Side-chain replacements in an antibody against a four helix bundle protein

The target is a bacterial four helix bundle protein: MKPHKKLNSWIKSFEFVKEIYLVTRQFPAEEKFGITSQIRRASVSVPVNIAKGAARKGLKEFIHFLHISLGSLSELDTLILLSKELNFITDKNFEQLIEKLDVIGKLIYGLIKNLESRLANQ

The starting antibody Fv, with heavy (HC) and light (LC) chains each numbered sequentially: VH: QVQLVQSGAEVKKPGASVKVSCKASGYNFTRYFLHWVRQAPGQGLEWMGRILPLGGLTKYAPRLQDRVTMTRDTSTSTVYMELSSLRSEDTAVYYCARGYSYEDNRSYWGQGTTVTVSS VL: DVVMTQSPLSLPVTLGQPASISCKSSQSVPPGYVNSDLNWFQQRPGQSPRRLIYEISKRSSGVPDRFSGSGSGTDFTLKISRVEAEDVGVYYCMQDTPTGHTFGQGTRLEIK

Co-folded model of the target and the binder:
Amino acid sequence: MKPHKKLNSWIKSFEFVKEIYLVTRQFPAEEKFGITSQIRRASVSVPVNIAKGAARKGLKEFIHFLHISLGSLSELDTLILLSKELNFITDKNFEQLIEKLDVIGKLIYGLIKNLESRLANQ
Amino acid sequence: QVQLVQSGAEVKKPGASVKVSCKASGYNFTRYFLHWVRQAPGQGLEWMGRILPLGGLTKYAPRLQDRVTMTRDTSTSTVYMELSSLRSEDTAVYYCARGYSYEDNRSYWGQGTTVTVSS
Amino acid sequence: DVVMTQSPLSLPVTLGQPASISCKSSQSVPPGYVNSDLNWFQQRPGQSPRRLIYEISKRSSGVPDRFSGSGSGTDFTLKISRVEAEDVGVYYCMQDTPTGHTFGQGTRLEIK
Repeated sequence: MKPHKKLNSWIKSFEFVKEIYLVTRQFPAEEKFGITSQIRRASVSVPVNIAKGAARKGLKEFIHFLHISLGSLSELDTLILLSKELNFITDKNFEQLIEKLDVIGKLIYGLIKNLESRLANQ
Repeated sequence: QVQLVQSGAEVKKPGASVKVSCKASGYNFTRYFLHWVRQAPGQGLEWMGRILPLGGLTKYAPRLQDRVTMTRDTSTSTVYMELSSLRSEDTAVYYCARGYSYEDNRSYWGQGTTVTVSS
Repeated sequence: DVVMTQSPLSLPVTLGQPASISCKSSQSVPPGYVNSDLNWFQQRPGQSPRRLIYEISKRSSGVPDRFSGSGSGTDFTLKISRVEAEDVGVYYCMQDTPTGHTFGQGTRLEIK
């Protein structure tokens, strides 16, 4: 099993991508190359950068890729809010997505703190 | 855990305004919508609108949009609903509610605030 | 724009007997979690409403299994398999759409 597949942050963010694809399936067709494309790309970036970081040899490099994933979570936060303001999703969709996004953020942040502690003990 | 606590009963005259508060606790206040729903005596529930405390982003029922204003104070985790140009038909119990929690599949409602509009 | 129509508006029931409440929406509720969600709320006398059912048929936490929801498209039903005394109150369907929430008129359930 690849090392990232044991991480809750990767597991949860991978499942989140599926949910983003399902929710955005109903977005207006004119958004295919607009917000639909942007939100899907940002969602994929989260687990992909966790995987890239976990494949690196050094803890500093892993932390670097985890910060890239956090940046993509910030992008998702903005795009989900925008999707709600544009009436593309229900209040329930918005709240469910935001709650899951916050869980993923906490998992990534906790992993970063663990790795920083290990670096400090070198 | 999640609690929504509303301000006390109000008695108003026609033409006045009323401002009802809803103090939230037990969750991340800024990240979830708070809704306002009212119920006239012997009548059903009427959705009035909602606010996202992050950014103060509102949506109002079309029937009420020119008389209702919703605001928030993030420092006290409190949402406000103000209804202007009161009429006798605005006599109702006013509820704040958090619509849906993913974790426990519940809705959370305040205790209700009675607003009476009479001459 | 969404209109939710409940029937009956008054429902007298004998204790221990089943009850059924109908809700029709002017706007279809598609399958899954997409653009709308069909809910049922209960309001006991003197209390705030509480959600019983979400996503047409799923019970909220703490709701007894004697409550069930069903339906599709525009036609939905709430059933109580065996009415108990604490079930007295008013029941509302509600549709959550991107533009807002709409409640049905309510069905008053009373014990004969």

However plausible, the structures and binding effects below are predictions, not measurements.

The first variant combines K to R at HC position 59 with Y to W at LC position 33. Its computed binding is essentially unaltered, so the starting design remains the current lead. Arginine keeps lysine's hydrogen bond to target N87, while tryptophan trades tyrosine's packing on target E19 and L22 for Q26 and N93.

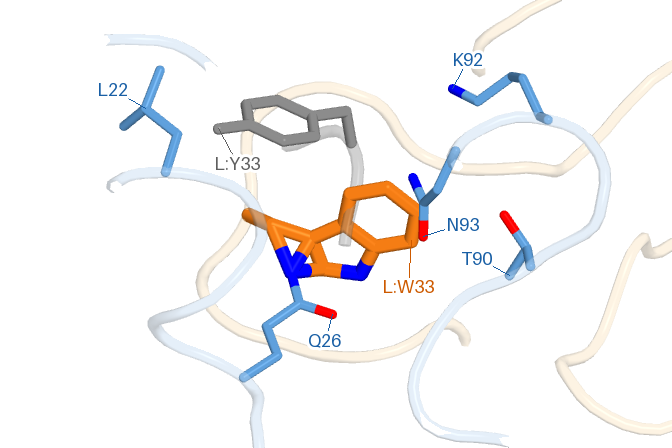
Y to W at LC position 33, with the old side chain gray, the new one orange, and target L22, Q26 and N93 among the blue residues. Dashes in these pictures mark polar contacts in a single prediction; the text goes by what most predictions agree on, which may be fewer bonds.

Given Y to H at HC position 102 and D to L at LC position 96, the variant is expected to fall far short of the current lead. The tyrosine lies against target Q96 and K100, and the aspartate hydrogen-bonds to the backbone of target K92. Leucine's side chain cannot make that bond, which may matter, but the variant yields no reliable pose to check.

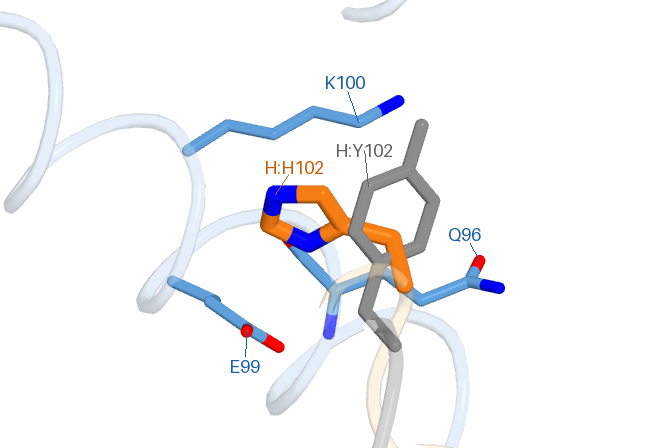
Y to H at HC position 102, overlaid on the earlier pose beside target Q96, E99 and K100.

The variant with Y to F at HC position 102 and T to R at LC position 97 looks, as modelled, neither better nor worse than the current lead. Phenylalanine preserves the contacts with target Q96, E99 and K100, suggesting that the hydroxyl is dispensable. Arginine, like threonine, only grazes target T90. Neither replacement is kept.

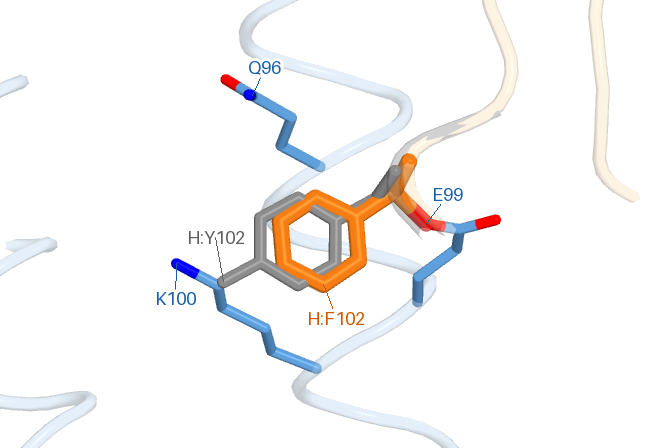
Y to F at HC position 102, near target Q96, E99 and K100.

For L to V at HC position 52 with D to N at LC position 37, the computed binding is weaker. The shorter valine loses leucine's contact with target F94. The neutral asparagine gives up a salt bridge to target K92 and rests on T90 instead. Either loss could be responsible.

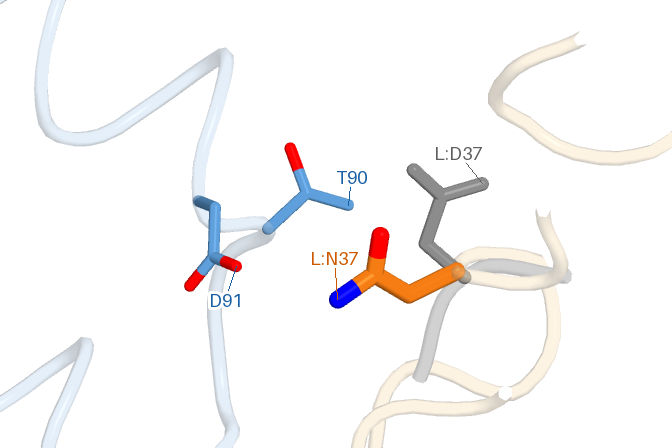
D to N at LC position 37, near target T90 and D91.

With L to R at HC position 57 and P to S at LC position 98, the variant is expected to bind less well than the current lead. Arginine retains packing on target L81 and E85 and adds a salt bridge to E85. Serine keeps contact with target N87 but loses proline's packing on I89 and T90 and its backbone hydrogen bond to K84, perhaps outweighing that gain.

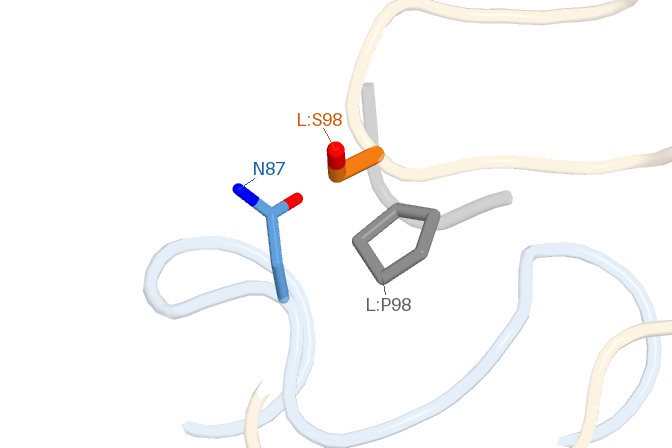
P to S at LC position 98, beside target N87.

Pairing L to P at HC position 52 with Y to W at LC position 33 gives what looks like a worse binder in the prediction. HC position 52 again leaves target F94, although HC P53 takes up that contact. Tryptophan now meets target N87, while LC P98 loses its hold on target K84 and N87.

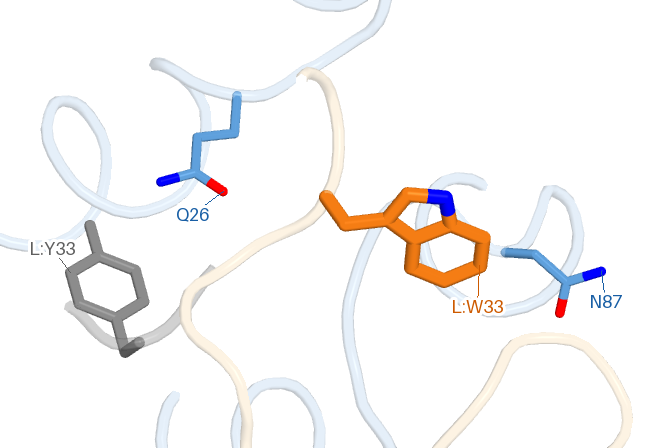
Y to W at LC position 33, near target Q26 and N87.

Computed binding is about the same for L to Y at HC position 57 with Y to I at LC position 33, and the current lead stands. The new tyrosine covers target L81 and E85 as leucine does. Isoleucine makes no lasting contact, though LC V34 gains packing on target V23, so the ring at LC position 33 seems expendable.

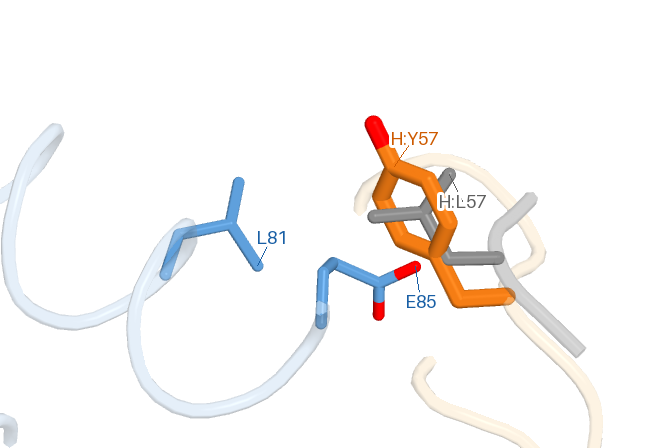
L to Y at HC position 57, against target L81 and E85.

Given F to K at HC position 33 and T to H at LC position 97, the variant is expected to trail the current lead by a wide margin. It cannot be placed on the target with confidence. The original threonine hardly reaches target T90, whereas phenylalanine sits among target K84, D91, F94 and E95. Burying a charge there is a plausible cause.

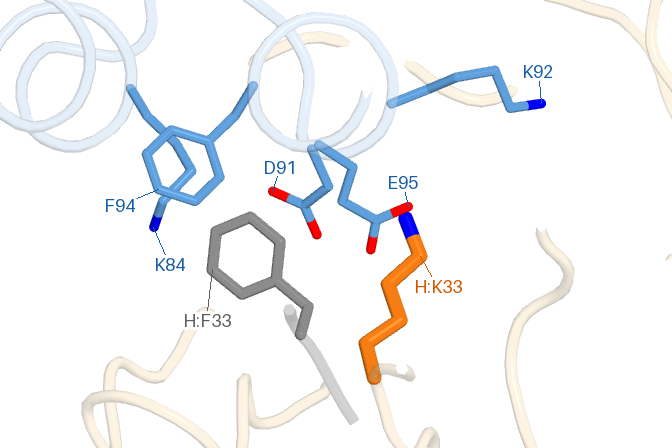
F to K at HC position 33, among target K84, D91, F94 and E95.

The variant with D to W at LC position 96 and P to W at LC position 98 looks like a much poorer binder in the model, and its pose is uncertain. The original small residues fit against the target stretch from K84 to K92, where two bulky rings may not have room.

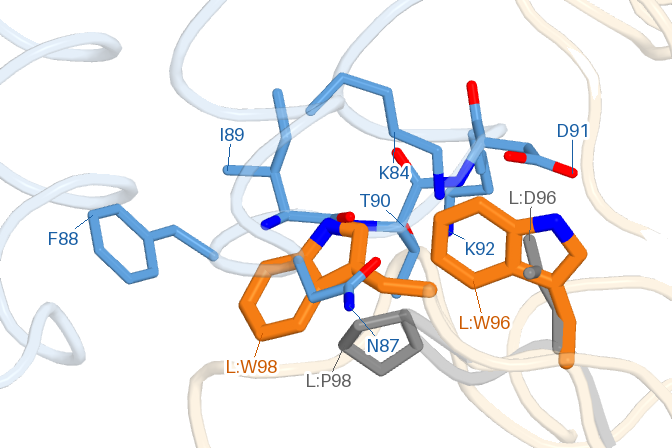
D to W at LC position 96 and P to W at LC position 98, overlaid on the earlier pose beside target K84 and N87 through K92.

Tighter binding is computed for F to L at HC position 33 with E to R at HC position 103, and this variant becomes the current lead. Leucine keeps phenylalanine's packing on target D91, F94 and E95, though HC R50 loses its salt bridge to target D91. Arginine only brushes target E99 and V103, but it removes a negative charge from beside E99. Reduced repulsion may explain the gain, although neither replacement is tested alone.

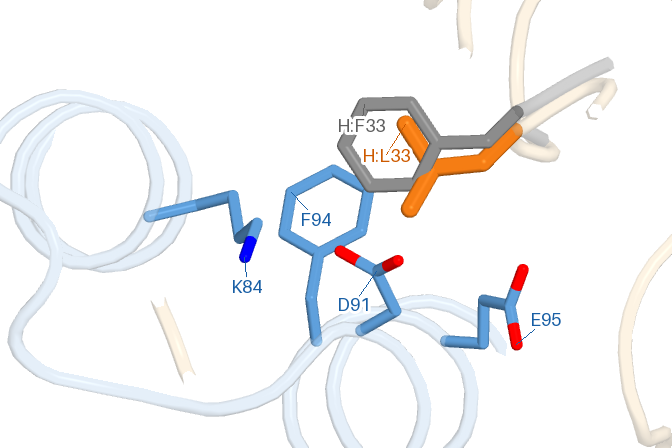
F to L at HC position 33, among target K84, D91, F94 and E95.

With V to L at LC position 34 and D to E at LC position 96, the variant is expected to surpass the current lead, and both replacements carry forward. Leucine covers target L22, V23 and Q26, as valine does. The longer glutamate keeps the hydrogen bond to the backbone of target K92, adds one to that of D91, and packs against T90 and D91. These contacts may offset its closeness to the negative charge of target D91, whose salt bridge with HC R50 also returns.

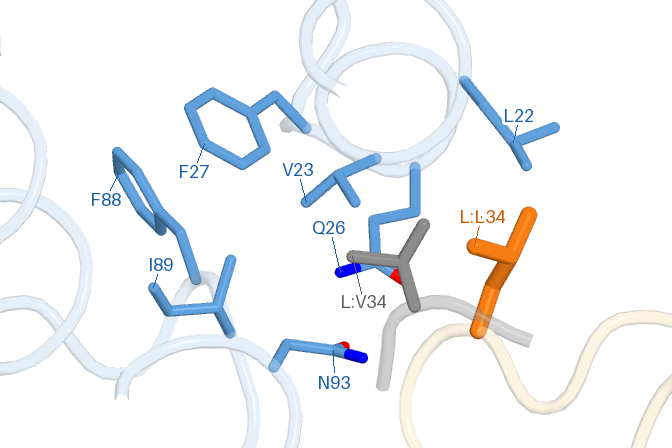
V to L at LC position 34, with target residues including L22, V23 and Q26.

The variant with L to K at HC position 33 and H to R at HC position 35 looks far worse than the current lead in predicted binding. No trustworthy pose emerges. Leucine rests on target D91 and E95, with histidine just reaching D91. Despite those acidic neighbors, long positive side chains seem to fit poorly here.

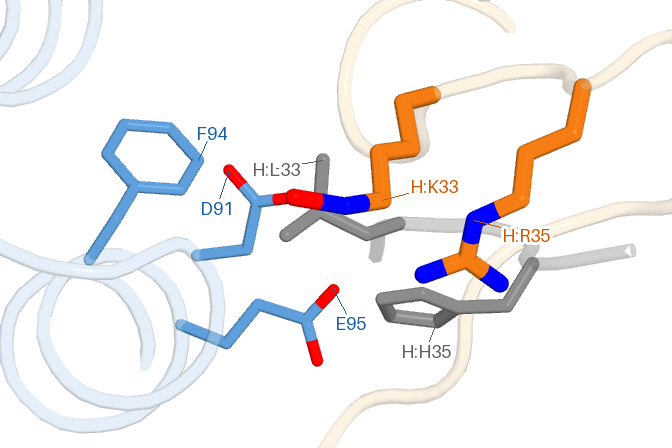
L to K at HC position 33 and H to R at HC position 35, near target D91, F94 and E95.

For Y to F at HC position 100 with Y to L at HC position 102, the computed binding is tighter, making this the current lead. The pose shifts. Phenylalanine loses tyrosine's contacts with target K92, E95 and Q96, while leucine packs against E95 and E99 in place of Q96 and K100. HC Y32 gains packing on target I98 and a hydrogen bond to D102, and HC S101 meets target K92. Several polar contacts disappear, so the contacts alone do not clearly explain the improvement.

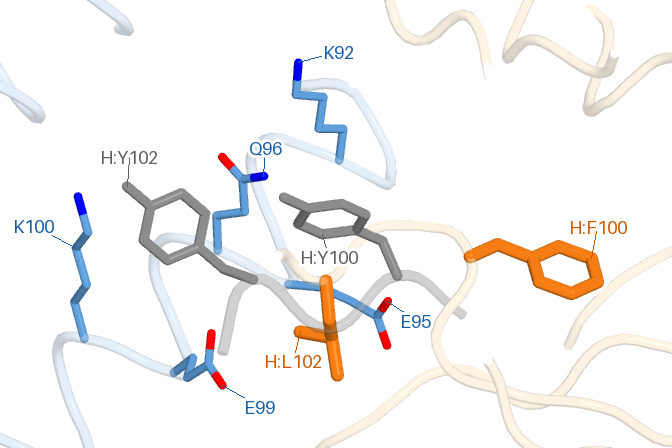
Y to F at HC position 100 and Y to L at HC position 102, near target K92, E95, Q96, E99 and K100.

Given L to H at HC position 52 and G to A at LC position 32, the variant is expected to fall far below the current lead. Histidine still meets target F94, and alanine, like glycine, scarcely reaches target Q26. HC Y32 loses target I98 and D102, and HC S101 loses a backbone hydrogen bond to target Q96, so the harm may be indirect.

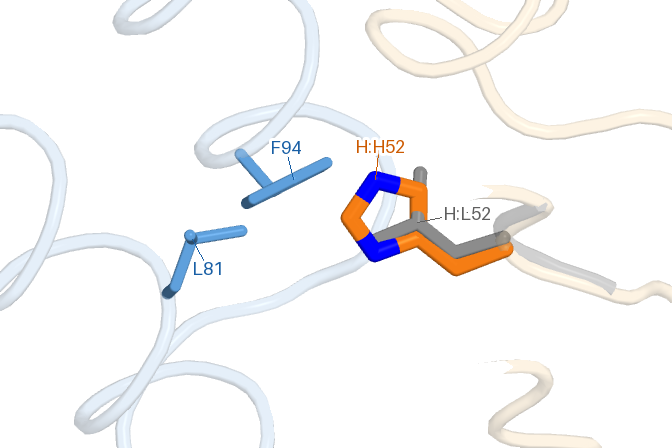
L to H at HC position 52, beside target L81 and F94.

The best design carries HC L33, F100, L102 and R103 with LC L34 and E96. It has a confidently modelled interface and is predicted to bind far better than the start.

Its sequence is: VH: QVQLVQSGAEVKKPGASVKVSCKASGYNFTRYLLHWVRQAPGQGLEWMGRILPLGGLTKYAPRLQDRVTMTRDTSTSTVYMELSSLRSEDTAVYYCARGFSLRDNRSYWGQGTTVTVSS VL: DVVMTQSPLSLPVTLGQPASISCKSSQSVPPGYLNSDLNWFQQRPGQSPRRLIYEISKRSSGVPDRFSGSGSGTDFTLKISRVEAEDVGVYYCMQETPTGHTFGQGTRLEIK

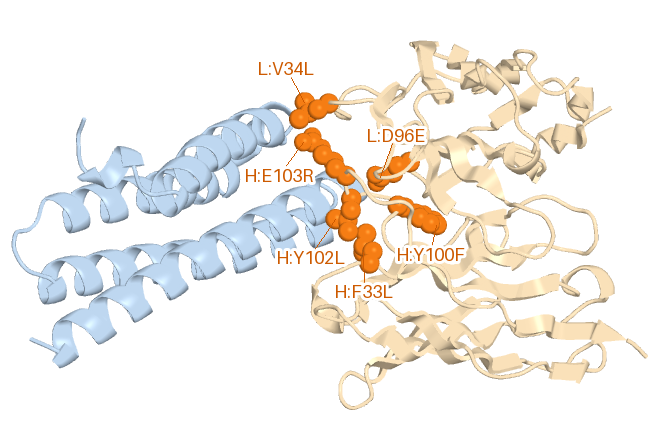
The final complex, with the target pale blue, the binder pale orange and the replaced side chains as orange spheres.

The predictions favor a binder that complements the target's charges: HC R31 pairs with target D77 and D102, HC R50 with target D91, and LC E55 with target K92. They favor leucine for packing at HC position 33 against target D91 and E95, HC position 52 against target F94, HC position 102 against target E95 and E99, and LC position 34 against target L22 and V23. LC position 96 appears to suit an acceptor, such as glutamate, that reaches the target backbone at D91 and K92.

They disfavor lysine at HC position 33, giving up HC L52 or LC P98, hydrophobic bulk at LC position 96, and probably an acid at HC position 103 beside target E99. Because every replacement comes with a partner, each individual preference remains an inference.